# A nanobody against a Riemerella fibronectin type III domain

A tyrosine stands in a short loop of the target, just ahead of a glutamine and a proline, offering both an aromatic face and hydrogen-bonding groups. The target is a fibronectin type III domain-containing protein from Riemerella, possibly represented here by a single domain, and the binder is a 120-residue nanobody (VHH).

Target sequence: DCTLPTLLMAKNAGRGRVELSWNLSGKPSGLYQVQYRRRGSNTQWQTVQSYQPRYIITGLEDQTEYEYRVGNACGQLATAGNNDNPITDSHSAGNAYAYSGIQYFTTDSKDK

Starting nanobody: QVKLQQSGGGLVQPGGSLRLSCAASESVSRVLFMGWYRQAPGNQRELVATISSDGRILYADSVKGRFTISRDNAKNTVYLQMNNLEPGDTAVYYCNLQSLDSSDDQLNYWGQGTQVTVSS

Computed backbone of the complex, before any changes:
């Protein structure tokens, strides 16, 4: 039932930034988790959320290889919110995420 | 304070068309994405379509070929043209605008929601 993200792409956006995008497949929830860390570090994942099939990671070190994956939220993950913030339930509702396989990118030099 | 104002929507018969609009109340700097979401009662929220600041467009499979997202570059306005509507398209539609603030933190703005009902 729960479709994992596919066709993950990473594009350098300069100044320690990488734009991630992935494909919409099946019936996406509109809620995703992006997890990333330095390749080979085996440290705890840095985890961020996105409401679109894209995310810009900032604050990255230059000329550094990272690994990442993207999770699509599964099950009942969000309820209709008020006009100002219709999604309020990413961390407490027993959400499960269907994660992609691990992918890699390397940041560019800021000066090229 | 930036607000997203939605318009359009309403009741339409199957096979009909509607056009949704969503306009920011003022210019928003460093816009990354604008998009449309929908949610029917008792269902999980579904991403419908997105358009990035550089014009890249993605659609959910359920609406591909029937819906068209567009934006007016001179206005901070995004549109959703919905053709050949089906009862399954009945939902509240929300627009979203995502940007970066001066500290590179992501900001999200949401519209108030617009009801679309497809029924004979």
């Amino acid at each position: 039932d729960c479709t994992l993200p596919t066709l993950l792409m990473a594009k350098n956006a300069g100044r320690g930034r990488v734009e991630l995008s992935w494909n919409l497949s099946g019936k996406p929830s509109g809620l995703y988790q992006v997890q990333y860390r330095r390749r080979g570090s085996n440290t705890q994942w840095q985890t961020v959320q996105s409401y679109q099939p894209r995310y810009i990671i900032t604050g990255l070190e230059d000329q550094t290889e990272y690994e990442y994956r993207v999770g699509n939220a599964c099950g009942q993950l969000a309820t209709a919110g008020n006009n100002d913030n219709p999604i309020t339930d990413s961390h407490s509702a027993g959400n499960a995420y269907a994660y992609s396989g691990i992918q890699y990118f390397t940041t560019d030099s800021k000066d090229k | 304070q930036v607000k997203l104002q939605q318009s359009g929507g309403g009741l339409v018969q199957p096979g009909g068309s509607l056009r949704l609009s969503c306009a920011a109340s003022e210019s928003v700097s460093r816009v990354l994405f604008m998009g449309w979401y929908r949610q029917a009662p008792g269902n999980q929220r579904e991403l419908v379509a997105t358009i990035s600041s550089d014009g890249r467009i993605l659609y959910a499979d359920s609406v591909k070929g029937r819906f068209t997202i567009s934006r007016d570059n001179a206005k901070n306005t995004v549109y959703l043209q919905m053709n050949n509507l089906e009862p399954g398209d009945t939902a509240v539609y929300y627009c979203n605008l995502q940007s970066l603030d001066s500290s590179d933190d992501q900001l999200n703005y949401w519209g108030q929601g617009t009801q679309v009902t497809v029924s004979s």

All structures and binding effects described here came from computation rather than measurement. Residues are numbered sequentially along each chain, without an antibody numbering scheme. Each variant added mutations to the best nanobody so far, the current lead, and was compared with it. The first lead was the starting sequence, which could not be placed on the target with confidence.

## 1. G35K+R56N

G35K+R56N was a poorer predicted binder than the starting nanobody. It put a long, charged side chain in place of a CDR1 glycine and removed a positive charge from CDR2. Neither design had a reliable pose, so contacts could not explain the decline, and the start remained the lead.

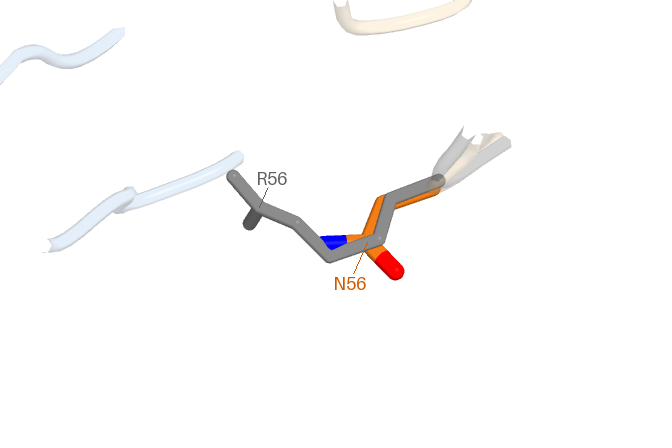
R56N, with the old binder laid onto the new pose, the old side chain gray, the new one orange, and no target residue (blue in these close-ups) near enough to draw. These views use one predicted model apiece and draw its polar contacts as dashes; some don't hold up in repeat predictions, and the text doesn't count them.

## 2. L32R+D104E

L32R+D104E was computed to be unfavorable. A hydrophobic CDR1 residue became charged, while an acidic CDR3 side chain grew by a methylene. The binding geometry stayed uncertain, leaving the cause unknown, and both mutations were dropped.

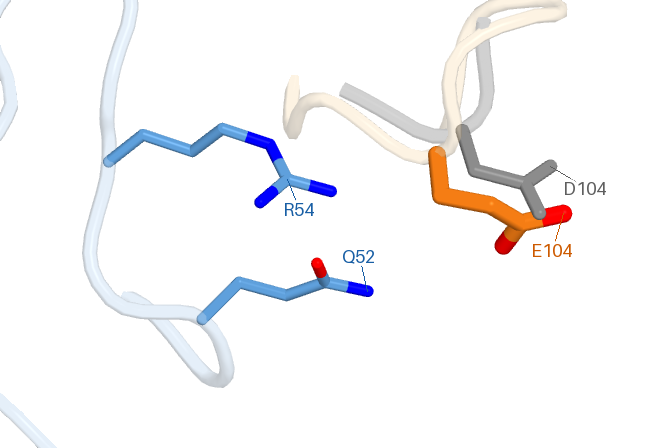
D104E near target Gln52 and Arg54, with the old binder laid onto the new pose.

## 3. L58M+Y59W

With L58M+Y59W, the modelled interaction was essentially unchanged. These CDR2 mutations were fairly conservative, exchanging one nonpolar chain for another and enlarging an aromatic ring. No dependable pose emerged, and the starting sequence was retained.

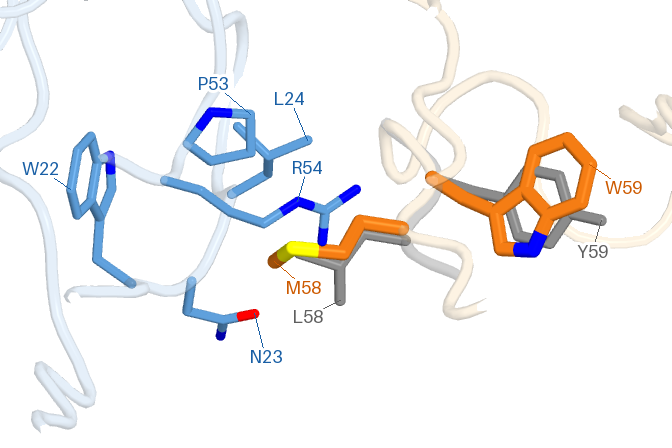
L58M+Y59W with target Trp22, Asn23, Leu24, Pro53 and Arg54.

## 4. F33Y+D104V

F33Y+D104V was inferior by the score. It added a hydroxyl to a CDR1 ring and replaced a CDR3 carboxylate with a small branched hydrocarbon. Without a trustworthy pose there were no contacts to interpret, and the lead did not change.

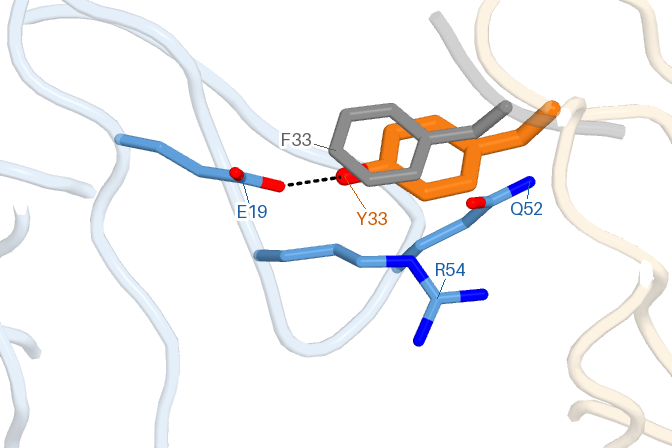
F33Y beside target Glu19, Gln52 and Arg54.

## 5. Y59D+L97A

Y59D+L97A was a far better predicted binder, and the first to adopt a confident pose. Yet the new Asp59 in CDR2 only grazed target Leu24, and Ala97 in CDR3 made no consistent contact with the target.

Direct contacts therefore explained little. Both mutations removed bulk, which may have relieved an obstruction or let the binder's loops settle differently, but their contributions could not be separated. This variant became the current lead.

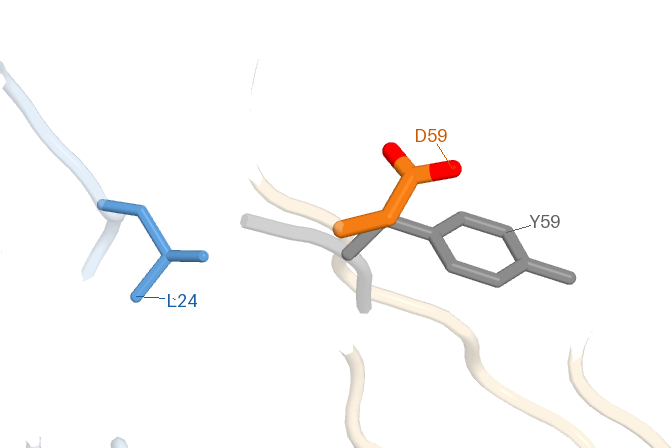
Y59D next to target Leu24.

## 6. S52T+Y109V

S52T+Y109V made the modelled interaction stronger. In CDR2, Ser52 had scarcely reached target Arg54, whereas Thr52 packed against it, plausibly helped by its extra methyl group. Position 109 in CDR3 had no steady target contact as either tyrosine or valine.

Elsewhere, binder Leu100 settled onto target Ile56 and Thr58, and binder Arg30 was no longer close to the like charge of target Arg17. A backbone hydrogen bond between binder Arg56 and target Arg54 was lost. The gain may thus have reflected a wider adjustment, and both mutations were carried forward.

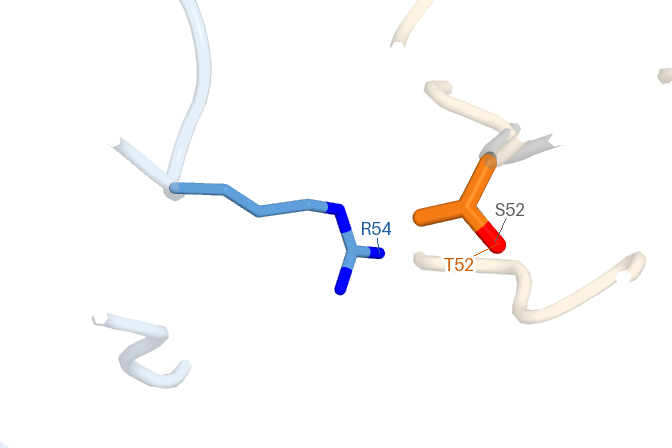
S52T beside target Arg54.

## 7. L100I+D104I

L100I+D104I proved a much poorer predicted binder than the current lead. In the lead's CDR3, Leu100 rested on target Ile56 and Thr58, while Asp104 formed a salt bridge with target Arg17 and met Thr58 through packing and a backbone hydrogen bond.

The variant had no reliable pose and was discarded. Isoleucine could not replace the charge at 104, and its branch near the backbone may have fitted badly at 100.

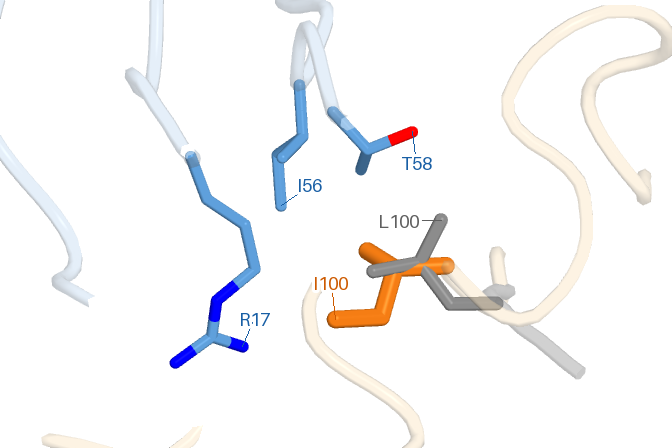
L100I with target Arg17, Ile56 and Thr58.

## 8. L100E+Q106I

L100E+Q106I was computed to be strongly unfavorable. Glu100 gained a salt bridge to target Arg17 but gave up leucine's packing on Ile56 and Thr58. Also in CDR3, Ile106 kept glutamine's contact with target Tyr55 and reached Thr58, while losing the hydrogen bond to the Ile56 backbone.

Binder Glu46, Tyr94 and Gln98 also stopped packing on target Lys27, Pro86 and Gln52, respectively. A new ion pair apparently could not make up for these scattered losses, and the lead stood.

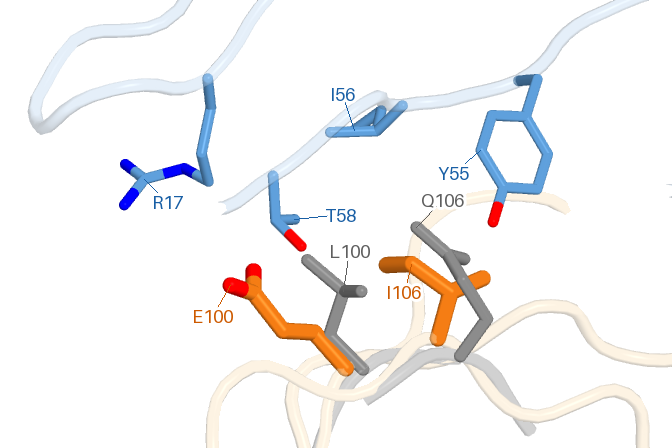
L100E+Q106I with target Arg17, Tyr55, Ile56 and Thr58.

## 9. T50I+Q98F

After T50I+Q98F, the modelled interaction became much weaker. Thr50 in CDR2 had packed on target Pro53, and Gln98 in CDR3 on target Gln52. Both replacements were larger and lacked hydrogen-bonding groups, which may have suited this largely polar stretch poorly. The pose became uncertain, and neither mutation was kept.

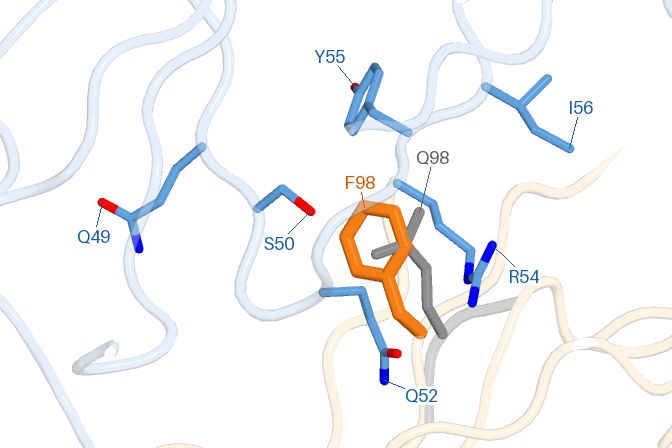
Q98F laid onto the earlier design's pose, with target Gln49, Ser50, Gln52, Arg54, Tyr55 and Ile56.

## 10. F33Y+L100H

F33Y+L100H was far inferior by the score. Phe33 in CDR1 had lain against target Glu19, Gln52, Arg54 and Ile56, a setting that may have left little room for a hydroxyl. Histidine at 100 meanwhile put a polar ring where leucine had covered target Ile56 and Thr58. Either could have cost the variant its confident pose, and it was set aside.

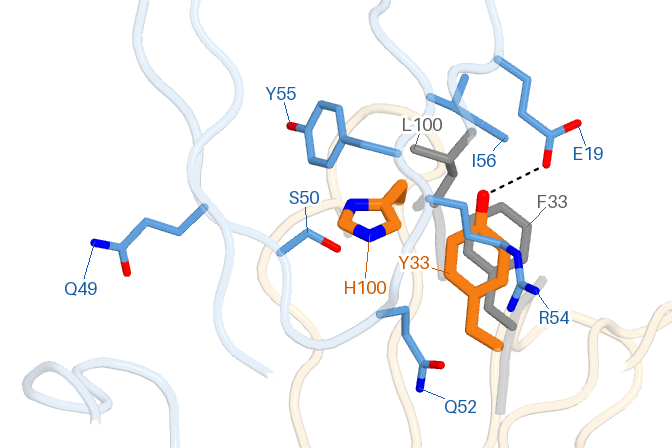
F33Y+L100H with target Glu19, Gln49, Ser50, Gln52, Arg54, Tyr55 and Ile56.

## 11. D104G+N108F

The pair D104G+N108F gave a much poorer predicted binder. Glycine removed the carboxylate that had paired with target Arg17 and may have loosened CDR3. Further along that loop, Asn108 had packed on target Tyr51. Phenylalanine might in principle stack on a tyrosine, but no credible pose supported this, and the lead was retained.

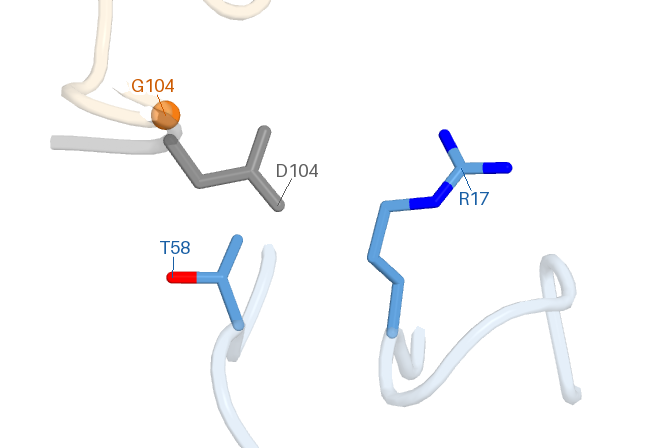
D104G near target Arg17 and Thr58.

## 12. F33I+G35P

F33I+G35P weakened the modelled interaction sharply. Isoleucine lacked the flat face that Phe33 had presented to target Glu19, Gln52, Arg54 and Ile56. Gly35 had only brushed target Gln52, but proline restricts the backbone and removes its amide hydrogen, so it may have distorted the binder itself. The variant could not be placed reliably and was dropped.

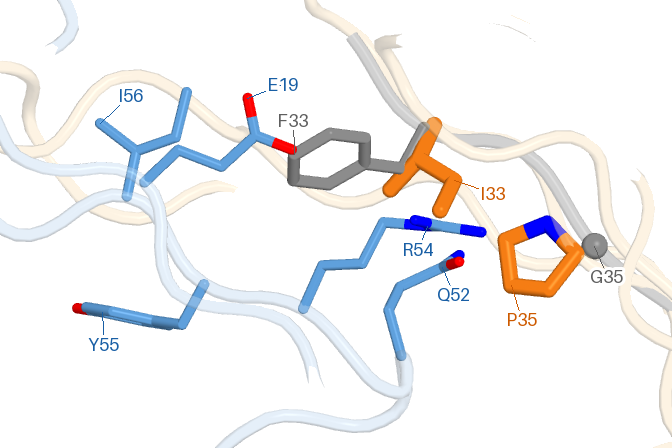
F33I+G35P laid onto the earlier design's pose, with target Glu19, Gln52, Arg54, Tyr55 and Ile56.

## 13. Q106V+N108Q

Q106V+N108Q was computed to be favorable. Val106 surrendered glutamine's hydrogen bond to the target Ile56 backbone and packed on both Tyr55 and Ile56. Gln108 kept asparagine's packing on target Tyr51 and added hydrogen bonds to the backbone of Gln49 and Tyr51, probably through its longer reach.

Binder Leu47 and Leu58 gained packing on target Pro53 and Arg54, respectively. Against this, binder Gln98 stopped packing on target Gln52, binder Leu100 left target Thr58, and binder Arg30 again approached target Arg17. The two mutations shared the credit, and the variant became the current lead.

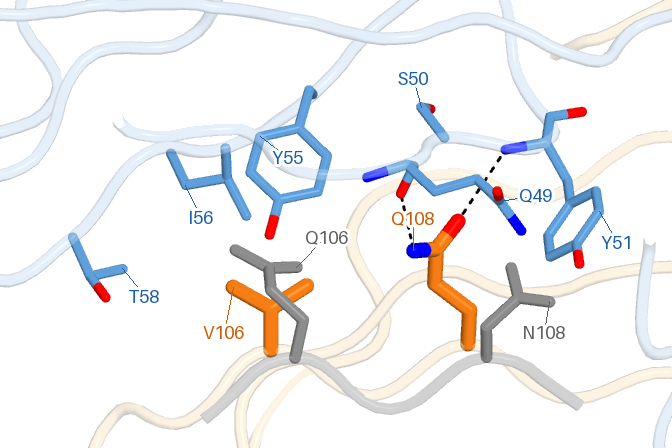
Q106V+N108Q with target Gln49, Ser50, Tyr51, Tyr55, Ile56 and Thr58.

## 14. F33V+L58N

F33V+L58N was markedly inferior by the score. Phe33 now packed on target Glu19, Arg54 and Tyr55 and made a backbone hydrogen bond with Gln52, while Leu58 in CDR2 covered target Pro53 and Arg54. Valine and asparagine both offered less nonpolar surface, a plausible reason why the pose lost definition. Neither was adopted.

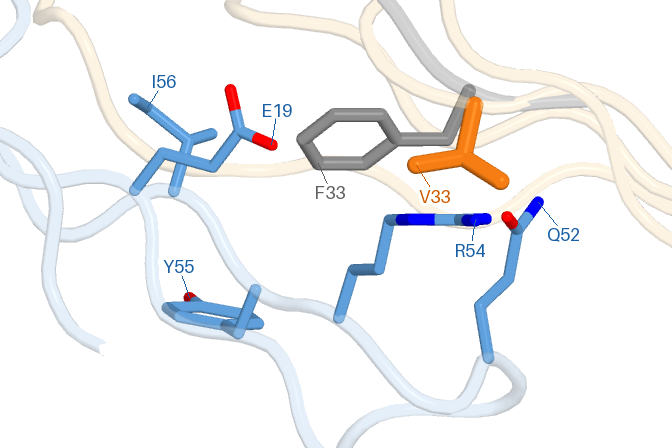
F33V laid onto the earlier design's pose, with target Glu19, Gln52, Arg54, Tyr55 and Ile56.

## 15. R56H+V106Y

R56H+V106Y yielded a far poorer predicted binder. Arg56 in CDR2 had formed a salt bridge with target Glu19, despite lying near the positive target residues Lys11 and Arg54. Shorter, mostly neutral histidine was unlikely to preserve that pairing, and tyrosine may have crowded valine's place against target Tyr55 and Ile56. No confident pose remained, so the lead was unchanged.

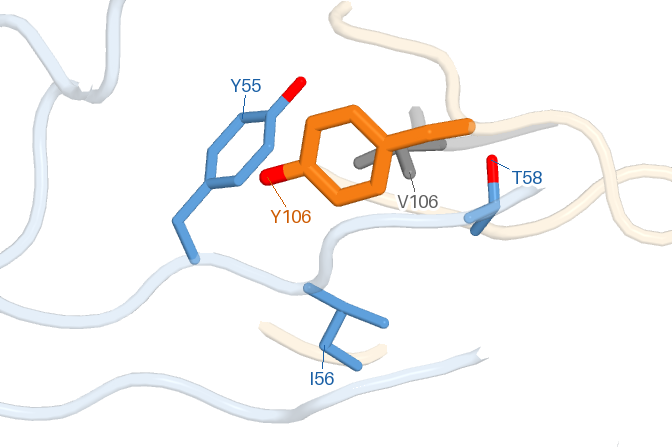
V106Y beside target Tyr55, Ile56 and Thr58.

## 16. D59V+Q108E

With D59V+Q108E, the modelled interaction grew weaker. Val59, like aspartate, only skimmed target Leu24. Glu108 packed on target Ser50 and Tyr51 and kept a hydrogen bond to the Tyr51 backbone, but lost the one to Gln49. The backbone hydrogen bond between binder Phe33 and target Gln52 also disappeared.

A carboxylate cannot donate hydrogen bonds as an amide can, which may explain part of the decline, although an indirect effect at 59 remained possible. Both mutations were rejected.

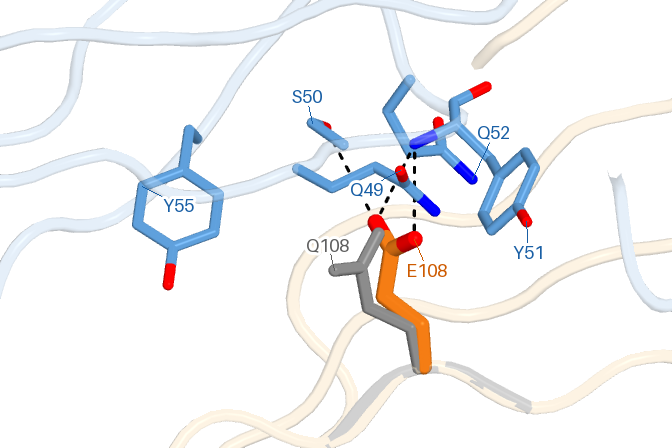
Q108E with target Gln49, Ser50, Tyr51, Gln52 and Tyr55.

## 17. M34R+Q98D

M34R+Q98D was computed to be highly unfavorable. In the current lead, Gln98 hydrogen-bonded to target Ser50 and the backbone of Arg54 and Ile56, and packed on Tyr55. Aspartate probably lacked both the reach and the donor group for this role. Met34 in CDR1 had hardly touched target Gln52, but this position usually faces a nanobody's core, where arginine could be disruptive. The pose became unreliable and the variant was discarded.

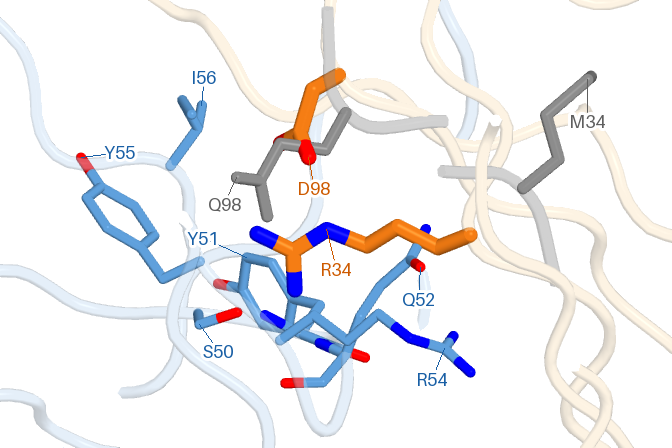
M34R+Q98D laid onto the earlier design's pose, with target Ser50, Tyr51, Gln52, Arg54, Tyr55 and Ile56.

## 18. V106G+V109A

V106G+V109A left the modelled interaction much weaker. Gly106 lost valine's packing on target Tyr55 and Ile56, while position 109 remained without steady contact. Packing also lapsed between binder Leu47 and target Gly30, and between binder Asp104 and target Thr58. The emptied space at 106 was the most direct explanation, though either truncation could have reshaped CDR3. The lead was kept.

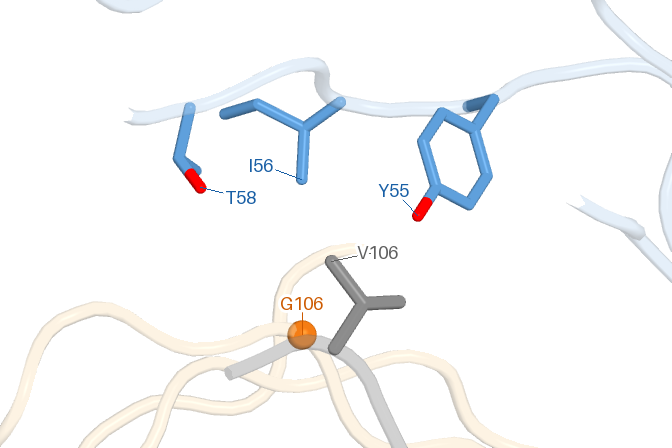
V106G near target Tyr55, Ile56 and Thr58.

## 19. L100M+Q108K

L100M+Q108K was a far poorer predicted binder. Leu100 had packed on target Arg17 and Ile56, and the more flexible methionine may have fitted less snugly. Lysine replaced the amide that had bonded to the backbone of target Gln49 and Tyr51 with a longer, charged chain. The variant lacked a dependable pose and was not carried forward.

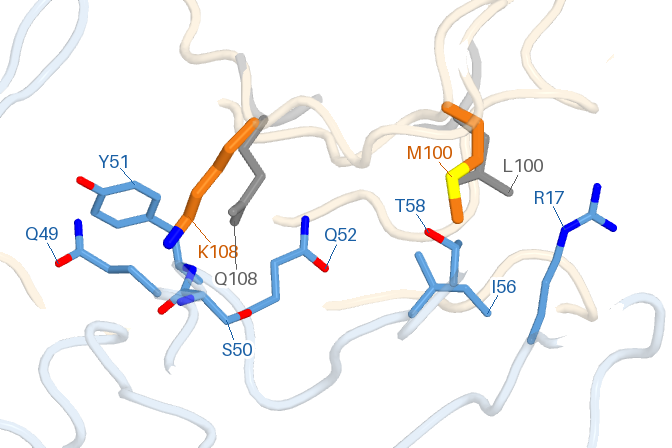
L100M+Q108K laid onto the earlier design's pose, with target Arg17, Gln49, Ser50, Tyr51, Gln52, Ile56 and Thr58.

## The resulting design

Variant 13 was the best overall, carrying S52T+Y59D+L97A+Q106V+N108Q+Y109V. It was a far better predicted binder than the start and had a confidently modelled interface.

Final nanobody: QVKLQQSGGGLVQPGGSLRLSCAASESVSRVLFMGWYRQAPGNQRELVATITSDGRILDADSVKGRFTISRDNAKNTVYLQMNNLEPGDTAVYYCNAQSLDSSDDVLQVWGQGTQVTVSS

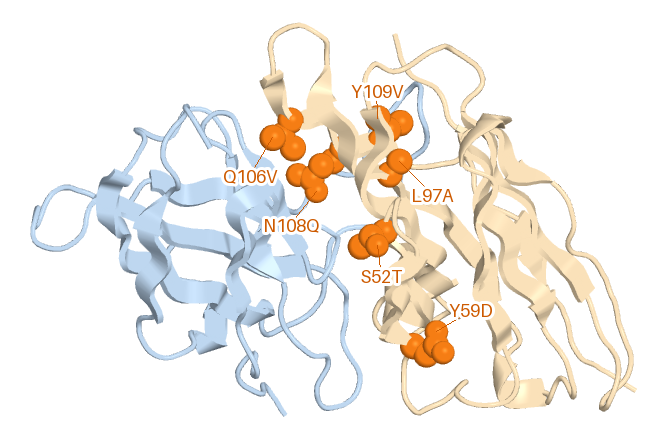
The whole final complex, with the target pale blue, the binder pale orange and the side chains that differ from the start as orange spheres.

## What the target wants from a binder

The predictions favored a binder that covered the target from Gln49 to Thr58. Because mutations came in pairs, the preferences at single positions remain inferences.

Packing relied on binder Phe33 against target Glu19, Arg54 and Tyr55, Thr52 against target Arg54, and Thr50 and Leu58 against target Pro53. Leucine at 100 and compact valine at 106 suited target Ile56. The framework helped too, with Tyr37 and Trp110 on target Tyr51 and Leu47 on target Leu24, Pro28, Gly30 and Pro53.

Exposed target backbone favored neutral amides, particularly glutamine at binder positions 98 and 108, while binder Asn96 hydrogen-bonded to target Gln52. Charges were best matched locally: binder Asp104 with target Arg17, binder Asp54 with target Lys11, and binder Arg56 with target Glu19. The smaller Asp59 and Ala97 were favored together despite making little contact.

The predictions argued against replacing Phe33 or Leu100 even with similar residues, removing the acid at 104, putting glycine or a bulky ring at 106, or placing a charge or an aromatic ring at 98 or 108.